# Designing a nanobody against a PTS lactose/cellobiose transporter subunit IIA

The target is PTS lactose/cellobiose transporter subunit IIA from an unclassified Faecalibacterium.

Target sequence: MTEEMESILCELISAAGAARSSYIGAIQAAKTGQGDPAALMAEGDKYFEQAHDFHHDLLTKEGEGESQPVTLFAVHVEDQMMCAETFRILAQEFIDLYQSRDKK

Starting nanobody, numbered sequentially along the chain: QVQLVESGGGLVQAGGSLRLSCAASGSIANANGAGWYRQAPGKQRELVAAIDSEGFTYYADSVKGRFTISRDNAKNTVYLQMNSLKPGDTAVYYCNLIIFGGGERHNYWGQGTQVTVSS

Structure prediction before any mutation:
Amino acid sequence: MTEEMESILCELISAAGAARSSYIGAIQAAKTGQGDPAALMAEGDKYFEQAHDFHHDLLTKEGEGESQPVTLFAVHVEDQMMCAETFRILAQEFIDLYQSRDKK
Amino acid sequence: QVQLVESGGGLVQAGGSLRLSCAASGSIANANGAGWYRQAPGKQRELVAAIDSEGFTYYADSVKGRFTISRDNAKNTVYLQMNSLKPGDTAVYYCNLIIFGGGERHNYWGQGTQVTVSS
């Protein structure tokens, strides 16, 4: 794995983690009634977009013929991307659920 | 806005140990990533070790098994324990924090601390 690809992976995992934290924060805001769930979802989307941009850079470099062994670091980074996407979907469902309970 | 101050560098004989510290002026509990980079004269800066917000660690192959990164949120400090030092570890070591806030990515760097390993 090249040094540039290692740096991209560090940026990617950091951005994915930030997105996930924002989505979890949105759930907590909806649960407690403190904060703005929609603003936290939007903030998470900005971080997820950055993670996606880093992921695209990584795929571009791999497509340029830089064959690399699969490492635990790379697998962990991909797992964090999937976790962020999952929390994006579930956070919206939890927000809708909490808000439907408050309308009664 | 976040200031990083590295310490713990110096001159050490091969086989020796050093512990680098990176003290942050604000809370690192919100840092999404932390890392140590190094740059030897005439070489590109390279990632040495990284730790994410969940505690997952990454190490460059050249230091794996010898270096340990850690973070202490209570002290707002990131550490690099360097054991079994080799002359090839001679470099300026830089601390890095990645903090996301307000929809923006912020990278903070320290001034660097010199590590010199003599044979």

All structures and outcomes here are computed predictions, not measurements.

1. Assume the binder has glutamine in place of Phe100 and valine in place of Gly102, both in CDR3. Is binding predicted to drop? Yes, steeply. In the starting design, Phe100 lies against the target's Ser14, Ala15, Ala18 and Tyr47, and the Gly102 backbone hydrogen-bonds to that tyrosine. The mutant cannot be placed reliably on the target. Glutamine may be too polar for this patch, or valine may strain the loop, but their effects cannot be separated.

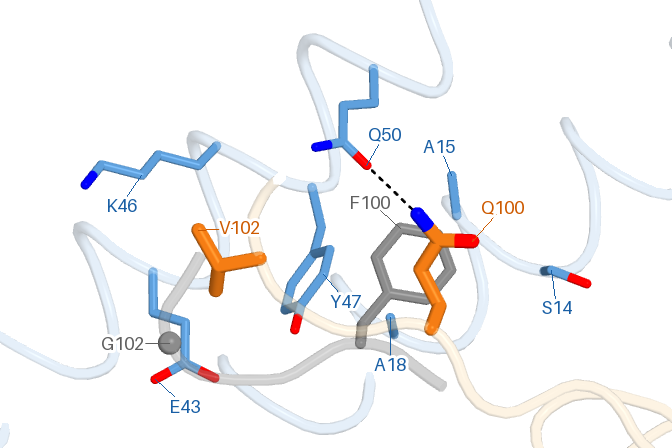
Glutamine at 100 and valine at 102 (old side chains gray, new ones orange), with target residues in blue, including Ser14, Ala18 and Tyr47. Here and below, any dashes link polar atoms that lie close in one sampled model; only those that persist from model to model count as bonds in the text.

2. Is leucine in place of Phe56, in CDR2, expected to increase affinity? No, a decrease is expected. Phe56 rests against the target's Phe73 and His76, whereas the mutant's position is uncertain. A flat ring probably suits these aromatic neighbours better than a branched chain does.

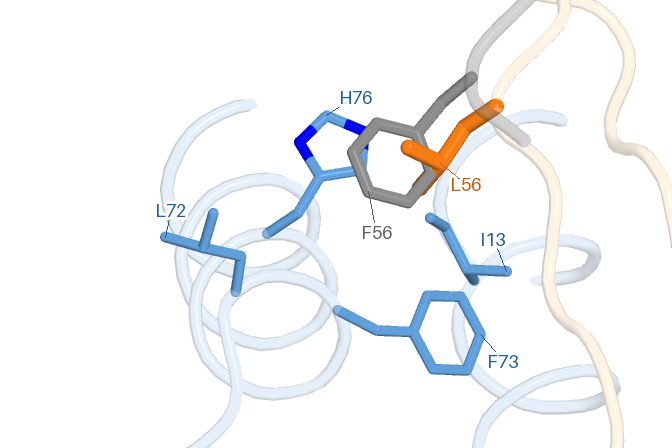
Leucine at binder position 56, with the target's Ile13, Leu72, Phe73 and His76.

3. How would you describe the impact on binding of threonine in place of Arg105, in CDR3? Strongly negative, most likely. Arg105 forms a salt bridge with the target's Glu11 and leans on its Phe54. No dependable binding arrangement emerges with threonine, which plausibly lacks both the charge and the reach for those contacts.

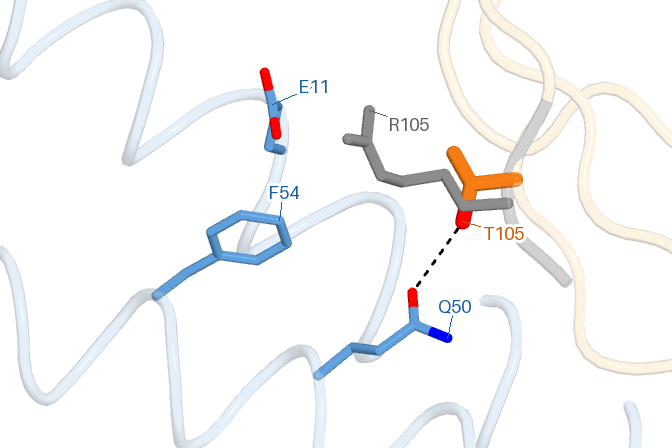
Threonine at binder position 105, with the target's Glu11, Gln50 and Phe54.

4. Suppose glutamine stands in place of both Glu54 in CDR2 and Gly103 in CDR3. Is binding predicted to weaken? Yes, by a wide margin. Glu54 pairs with the target's Arg20, and the Gly103 backbone hydrogen-bonds to the target's Tyr47. The mutant has no trustworthy modelled placement. Losing the charge, crowding the loop or both could be responsible.

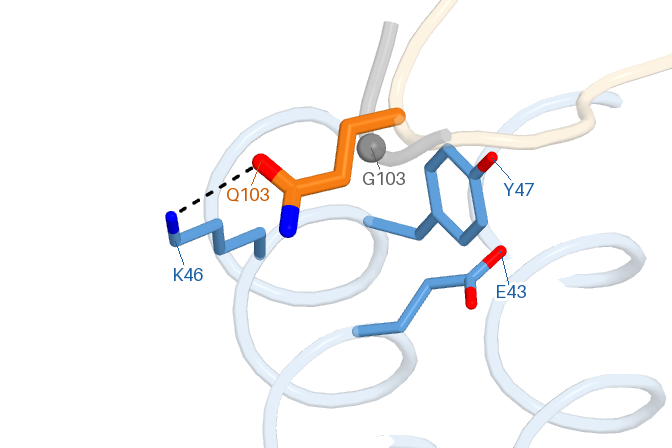
Glutamine at binder position 103, with the target's Glu43, Lys46 and Tyr47.

5. Is lysine in place of Asn107, in CDR3, expected to raise affinity? No, essentially no change is expected. Asparagine only grazes the target's Glu11, while lysine makes a salt bridge with it. That glutamate already pairs with the binder's Arg105, so a second partner may add little. The starting design remains the running best.

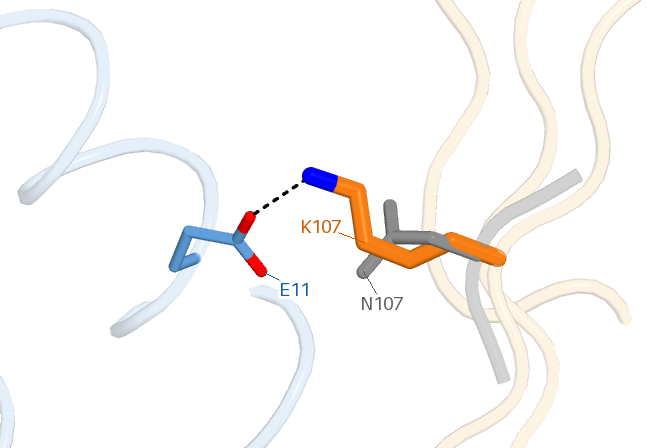
Lysine at binder position 107, with the target's Glu11.

6. What is the likely impact on binding of proline in place of Gly102? It is predicted to be negative. The glycine backbone hydrogen-bonds to the target's Tyr47, and with proline the complex is no longer modelled with confidence. Proline restricts the backbone and has no amide hydrogen, so the loop may need a shape or a bond that it cannot supply.

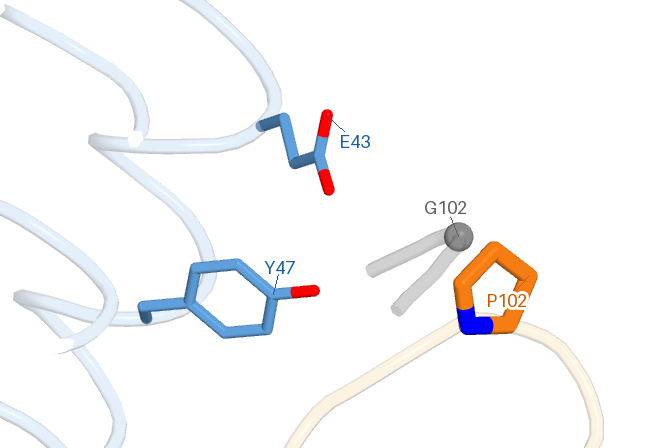
Proline at binder position 102, with the target's Glu43 and Tyr47.

7. Assume leucine is introduced in place of Asn32, in CDR1. Is binding predicted to drop? Yes, sharply. Asn32 sits against Ser14 and Ala18 on a target helix, while the mutant finds no convincing position. These small target residues let the binder come close, which may favor a compact, polar side chain.

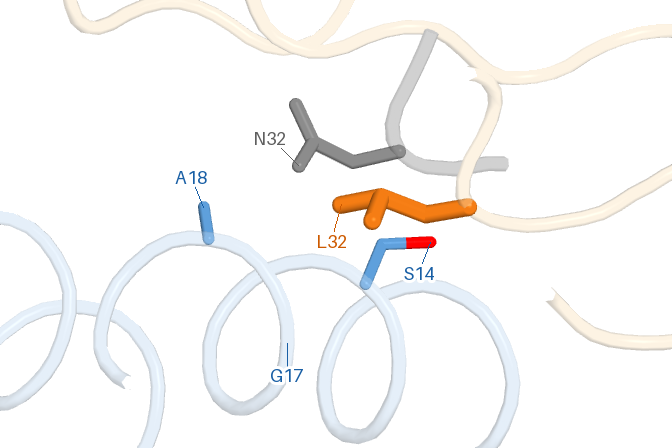
Leucine at binder position 32, with the target's Ser14, Gly17 and Ala18.

8. Is leucine in place of both Ile98 and Phe100, in CDR3, expected to increase affinity? No, a large decrease is expected. Ile98 touches the target's Ser14, and Phe100 covers the patch from Ser14 to Ala18 along with Tyr47. The mutant's contacts cannot be established. Both positions stay hydrophobic, which suggests that shape matters, though neither replacement can be singled out.

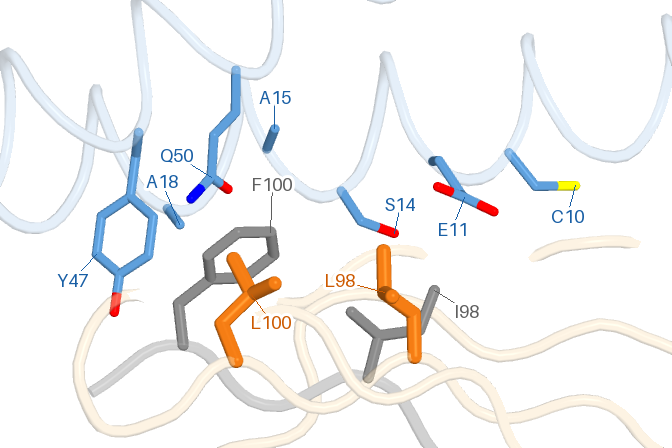
Leucines at binder positions 98 and 100, with target residues including Ser14, Ala15, Ala18 and Tyr47.

9. How would valine in place of Asn32, together with threonine in place of Arg105, affect binding? Very negatively, according to the prediction. Asn32 meets the target's Ser14 and Ala18, Arg105 pairs with its Glu11, and the mutant's placement is unresolved. The threonine alone already brings a large predicted loss, so this says little about valine.

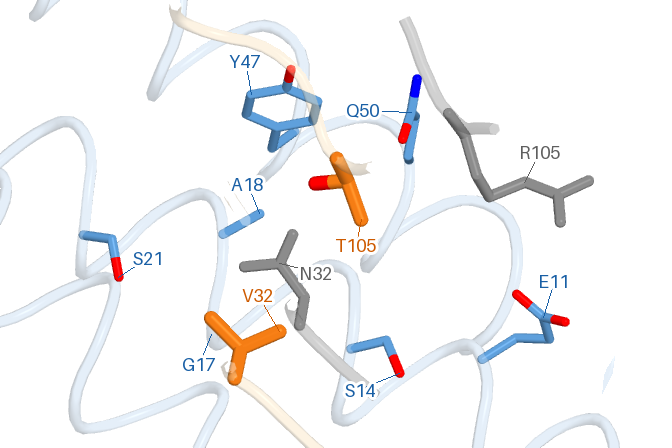
Valine at binder position 32 and threonine at 105, with target residues including Glu11, Ser14 and Ala18.

10. Suppose isoleucine is put in place of Ala50, in CDR2. Is binding predicted to fall? No, it is predicted to stay level. Alanine scarcely reaches the target's Cys10, whereas isoleucine nestles against both Cys10 and Phe73. The added contact does not explain the flat result, and the replacement is not kept.

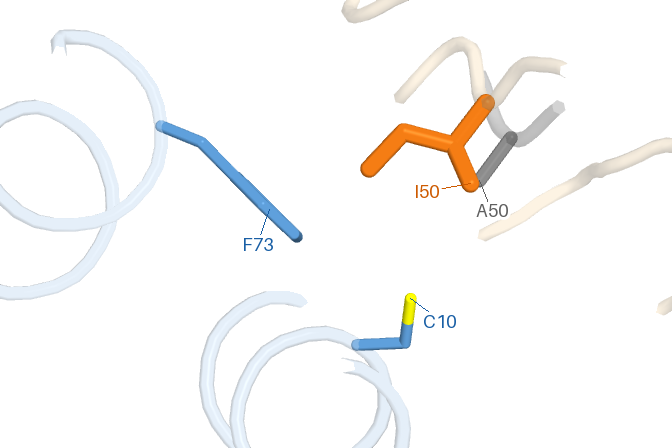
Isoleucine at binder position 50, with the target's Cys10 and Phe73.

11. Are aspartate in place of Glu54 and tyrosine in place of Phe100 expected to increase affinity? Yes, an increase is expected. Asp54 retains the salt bridge to the target's Arg20, and Tyr100 covers the same four target residues as phenylalanine. Elsewhere, the binder's framework Glu46 loses a backbone hydrogen bond to the target's Glu3. Charge and ring are both preserved, but the contacts do not explain the gain or assign it to either replacement. Both enter the new running best.

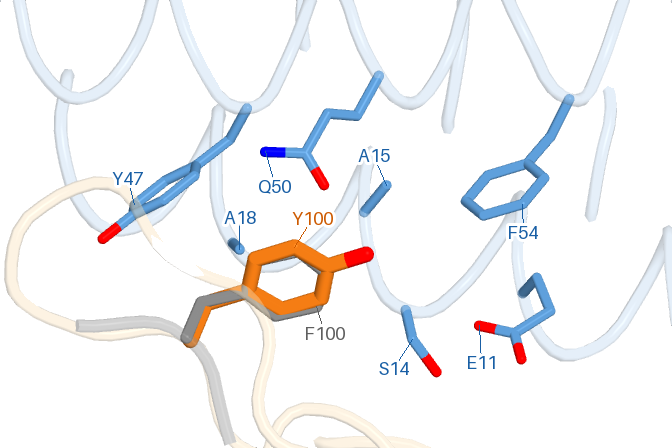
Tyrosine at binder position 100, with target residues including Ser14, Ala15, Ala18 and Tyr47.

12. How would you describe the impact on binding of leucine in place of Gly33, in CDR1? Strongly positive, most likely. Glycine only brushes the target's Ser14, while leucine packs against its Cys10. The binder also gains contacts from Leu47 to the target's Glu6 and from Phe56 to its Leu72, plus a hydrogen bond from Asp54 to its Gln80. Leucine probably fills a gap and helps seat the wider interface. It joins the running best.

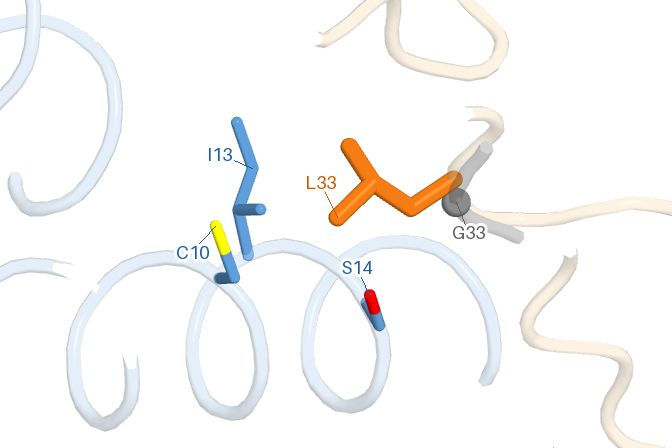
Leucine at binder position 33, with the target's Cys10, Ile13 and Ser14.

13. Assume proline is introduced in place of Thr57, in CDR2. Is binding predicted to drop? No, it is predicted to rise. Threonine has no lasting contact with the target, and proline only skims its Phe73. So faint a touch hardly explains the gain. Proline may instead steady the backbone between the binder's Phe56 and Tyr58, which both meet that ring. It is carried forward.

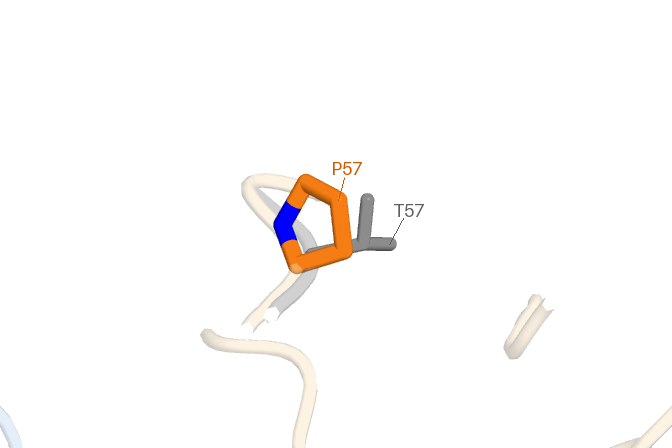
Proline at binder position 57, with no target residue near enough to be drawn.

14. Is alanine in place of Gly101, in CDR3, expected to strengthen binding? No, little change is expected. In the running best, Gly101 makes only glancing contact with the target's Glu43 and Tyr47. Ala101 forms a backbone hydrogen bond to Tyr47, so a methyl group seems to fit, but the bond brings no evident benefit. Glycine stays.

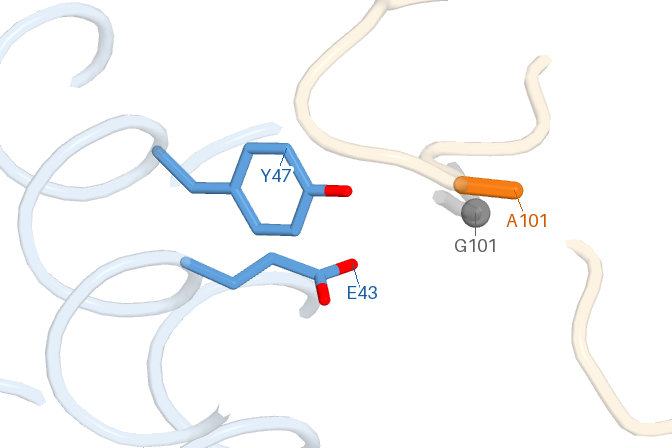
Alanine at binder position 101, with the target's Glu43 and Tyr47.

15. What impact would methionine in place of Ala34, in CDR1, have on binding? A negligible one, most likely. Neither residue keeps contact with the target, so the extra bulk presumably lies away from the interface. The running best is unchanged.

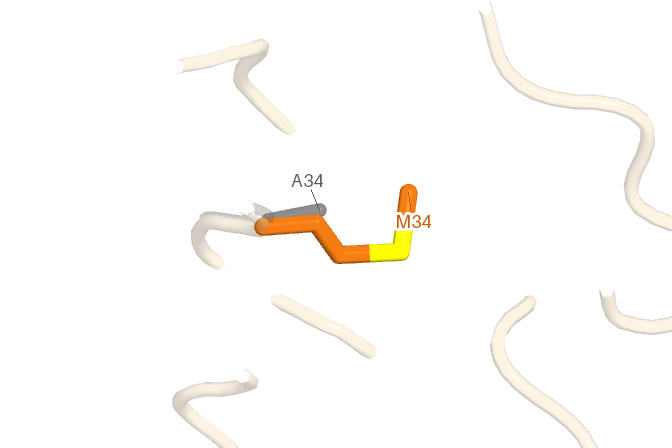
Methionine at binder position 34, with no target residue in drawing range.

16. Suppose leucine stands in place of Ile99, in CDR3. Is binding predicted to weaken? No, it is predicted to hold steady. Although next to the binder's Tyr100, neither side chain engages the target consistently, which probably makes the exchange immaterial. Isoleucine is retained.

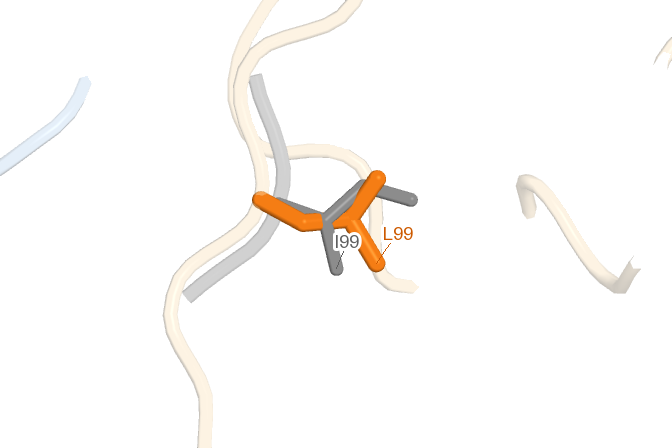
Leucine at binder position 99, with no target residue close enough to show.

17. Are arginine in place of Asn32 and leucine in place of Pro57 expected to increase affinity? No, a large decrease is expected. Arg32 keeps asparagine's contacts with the target's Ser14 and Ala18 and adds hydrogen bonds to its Ser21 and Gly17 backbone, but brings positive charge near its Arg20. Leu57 loses proline's faint touch on the target's Phe73. The binder gains some packing elsewhere, while its Asp54 loses the bond to the target's Gln80. Charge repulsion, a looser CDR2 or both may outweigh the added contacts.

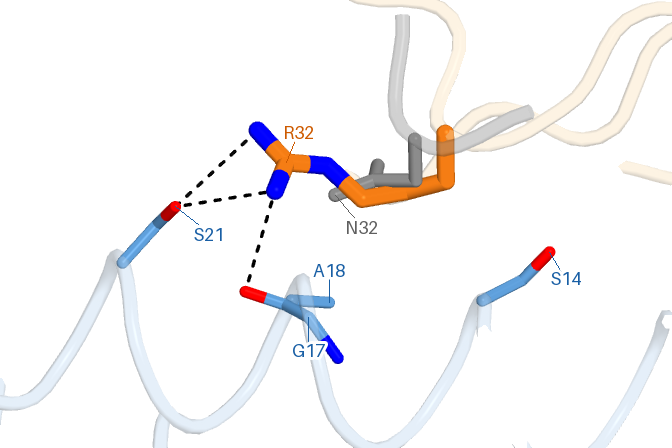
Arginine at binder position 32, with the target's Ser14, Gly17, Ala18 and Ser21.

18. How would you describe the impact on binding of isoleucine in place of Asp52, in CDR2, with tyrosine in place of Gly102? Strongly negative, most likely. Ile52 still meets the target's Ile13 but cannot make aspartate's hydrogen bond to its His76. Tyr102 keeps the backbone bond that glycine now makes to the target's Glu43. The binder's Asp54 switches to His76, abandoning the target's Arg20 and Gln80, and the binder's Leu47 leaves the target's Glu6. Disruption of the CDR2 polar network is a plausible cause, though tyrosine may contribute.

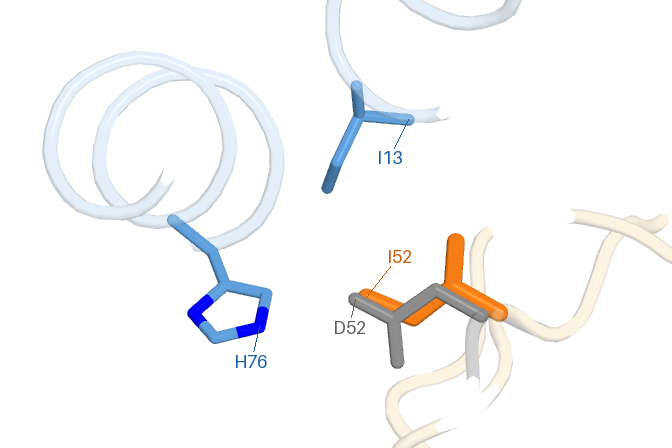
Isoleucine at binder position 52, with the target's Ile13 and His76.

19. Assume tyrosine is introduced in place of His106, in CDR3. Is binding predicted to drop? No, it is predicted to stay about level. Neither ring holds a contact with the target. The binder's Glu104 gains a salt bridge to the target's Lys46 without apparent benefit, and histidine is kept.

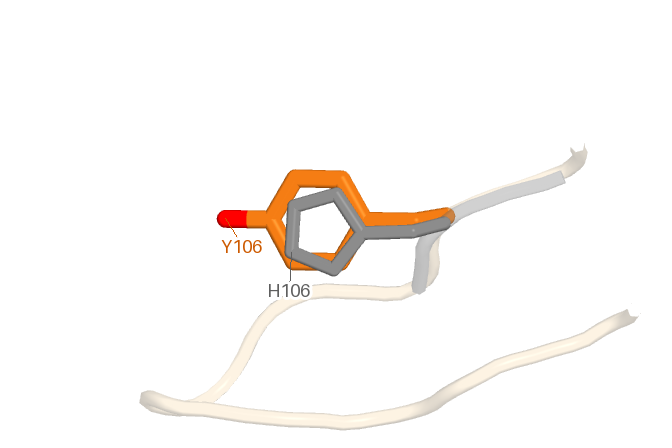
Tyrosine at binder position 106, with no target residue near enough to appear.

The best design overall is mutant 13, which carries Leu33, Asp54, Pro57 and Tyr100. Its interface is modelled with confidence, and it is predicted to bind far better than the starting design.

Final sequence: QVQLVESGGGLVQAGGSLRLSCAASGSIANANLAGWYRQAPGKQRELVAAIDSDGFPYYADSVKGRFTISRDNAKNTVYLQMNSLKPGDTAVYYCNLIIYGGGERHNYWGQGTQVTVSS

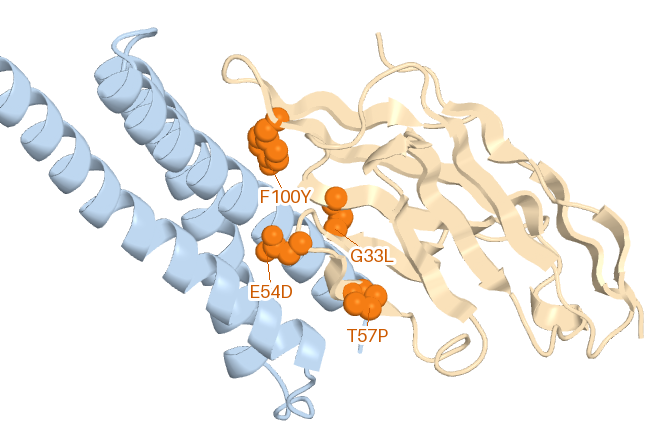
The final complex, with the target pale blue, the binder pale orange and side chains that differ from the start as orange spheres.

What does this target want from a binder? The predictions favor close packing along its helix from Cys10 to Ala18, with leucine at binder position 33, compact asparagine at 32 and an aromatic ring at 100 that also reaches the target's Tyr47. Against the target's Phe73 they favor the binder's aromatic Phe56 and Tyr58, with proline between them. The favored polar anchors are Asp52 for the target's His76, Asp54 for its Arg20 and Gln80, and Arg105 for its Glu11. Glycines at binder positions 102 and 103 present their backbone to the target's Glu43, Lys46 and Tyr47.

The predictions argue against leucine at binder positions 32 or 56, proline at 102 and threonine at 105. On the weaker evidence of paired replacements, they also discourage removing the acids at 52 or 54, losing the ring at 100, enlarging the glycines at 102 or 103, and putting positive charge near the target's Arg20. An extra contact alone, as at binder positions 50, 101 or 107, need not improve predicted binding.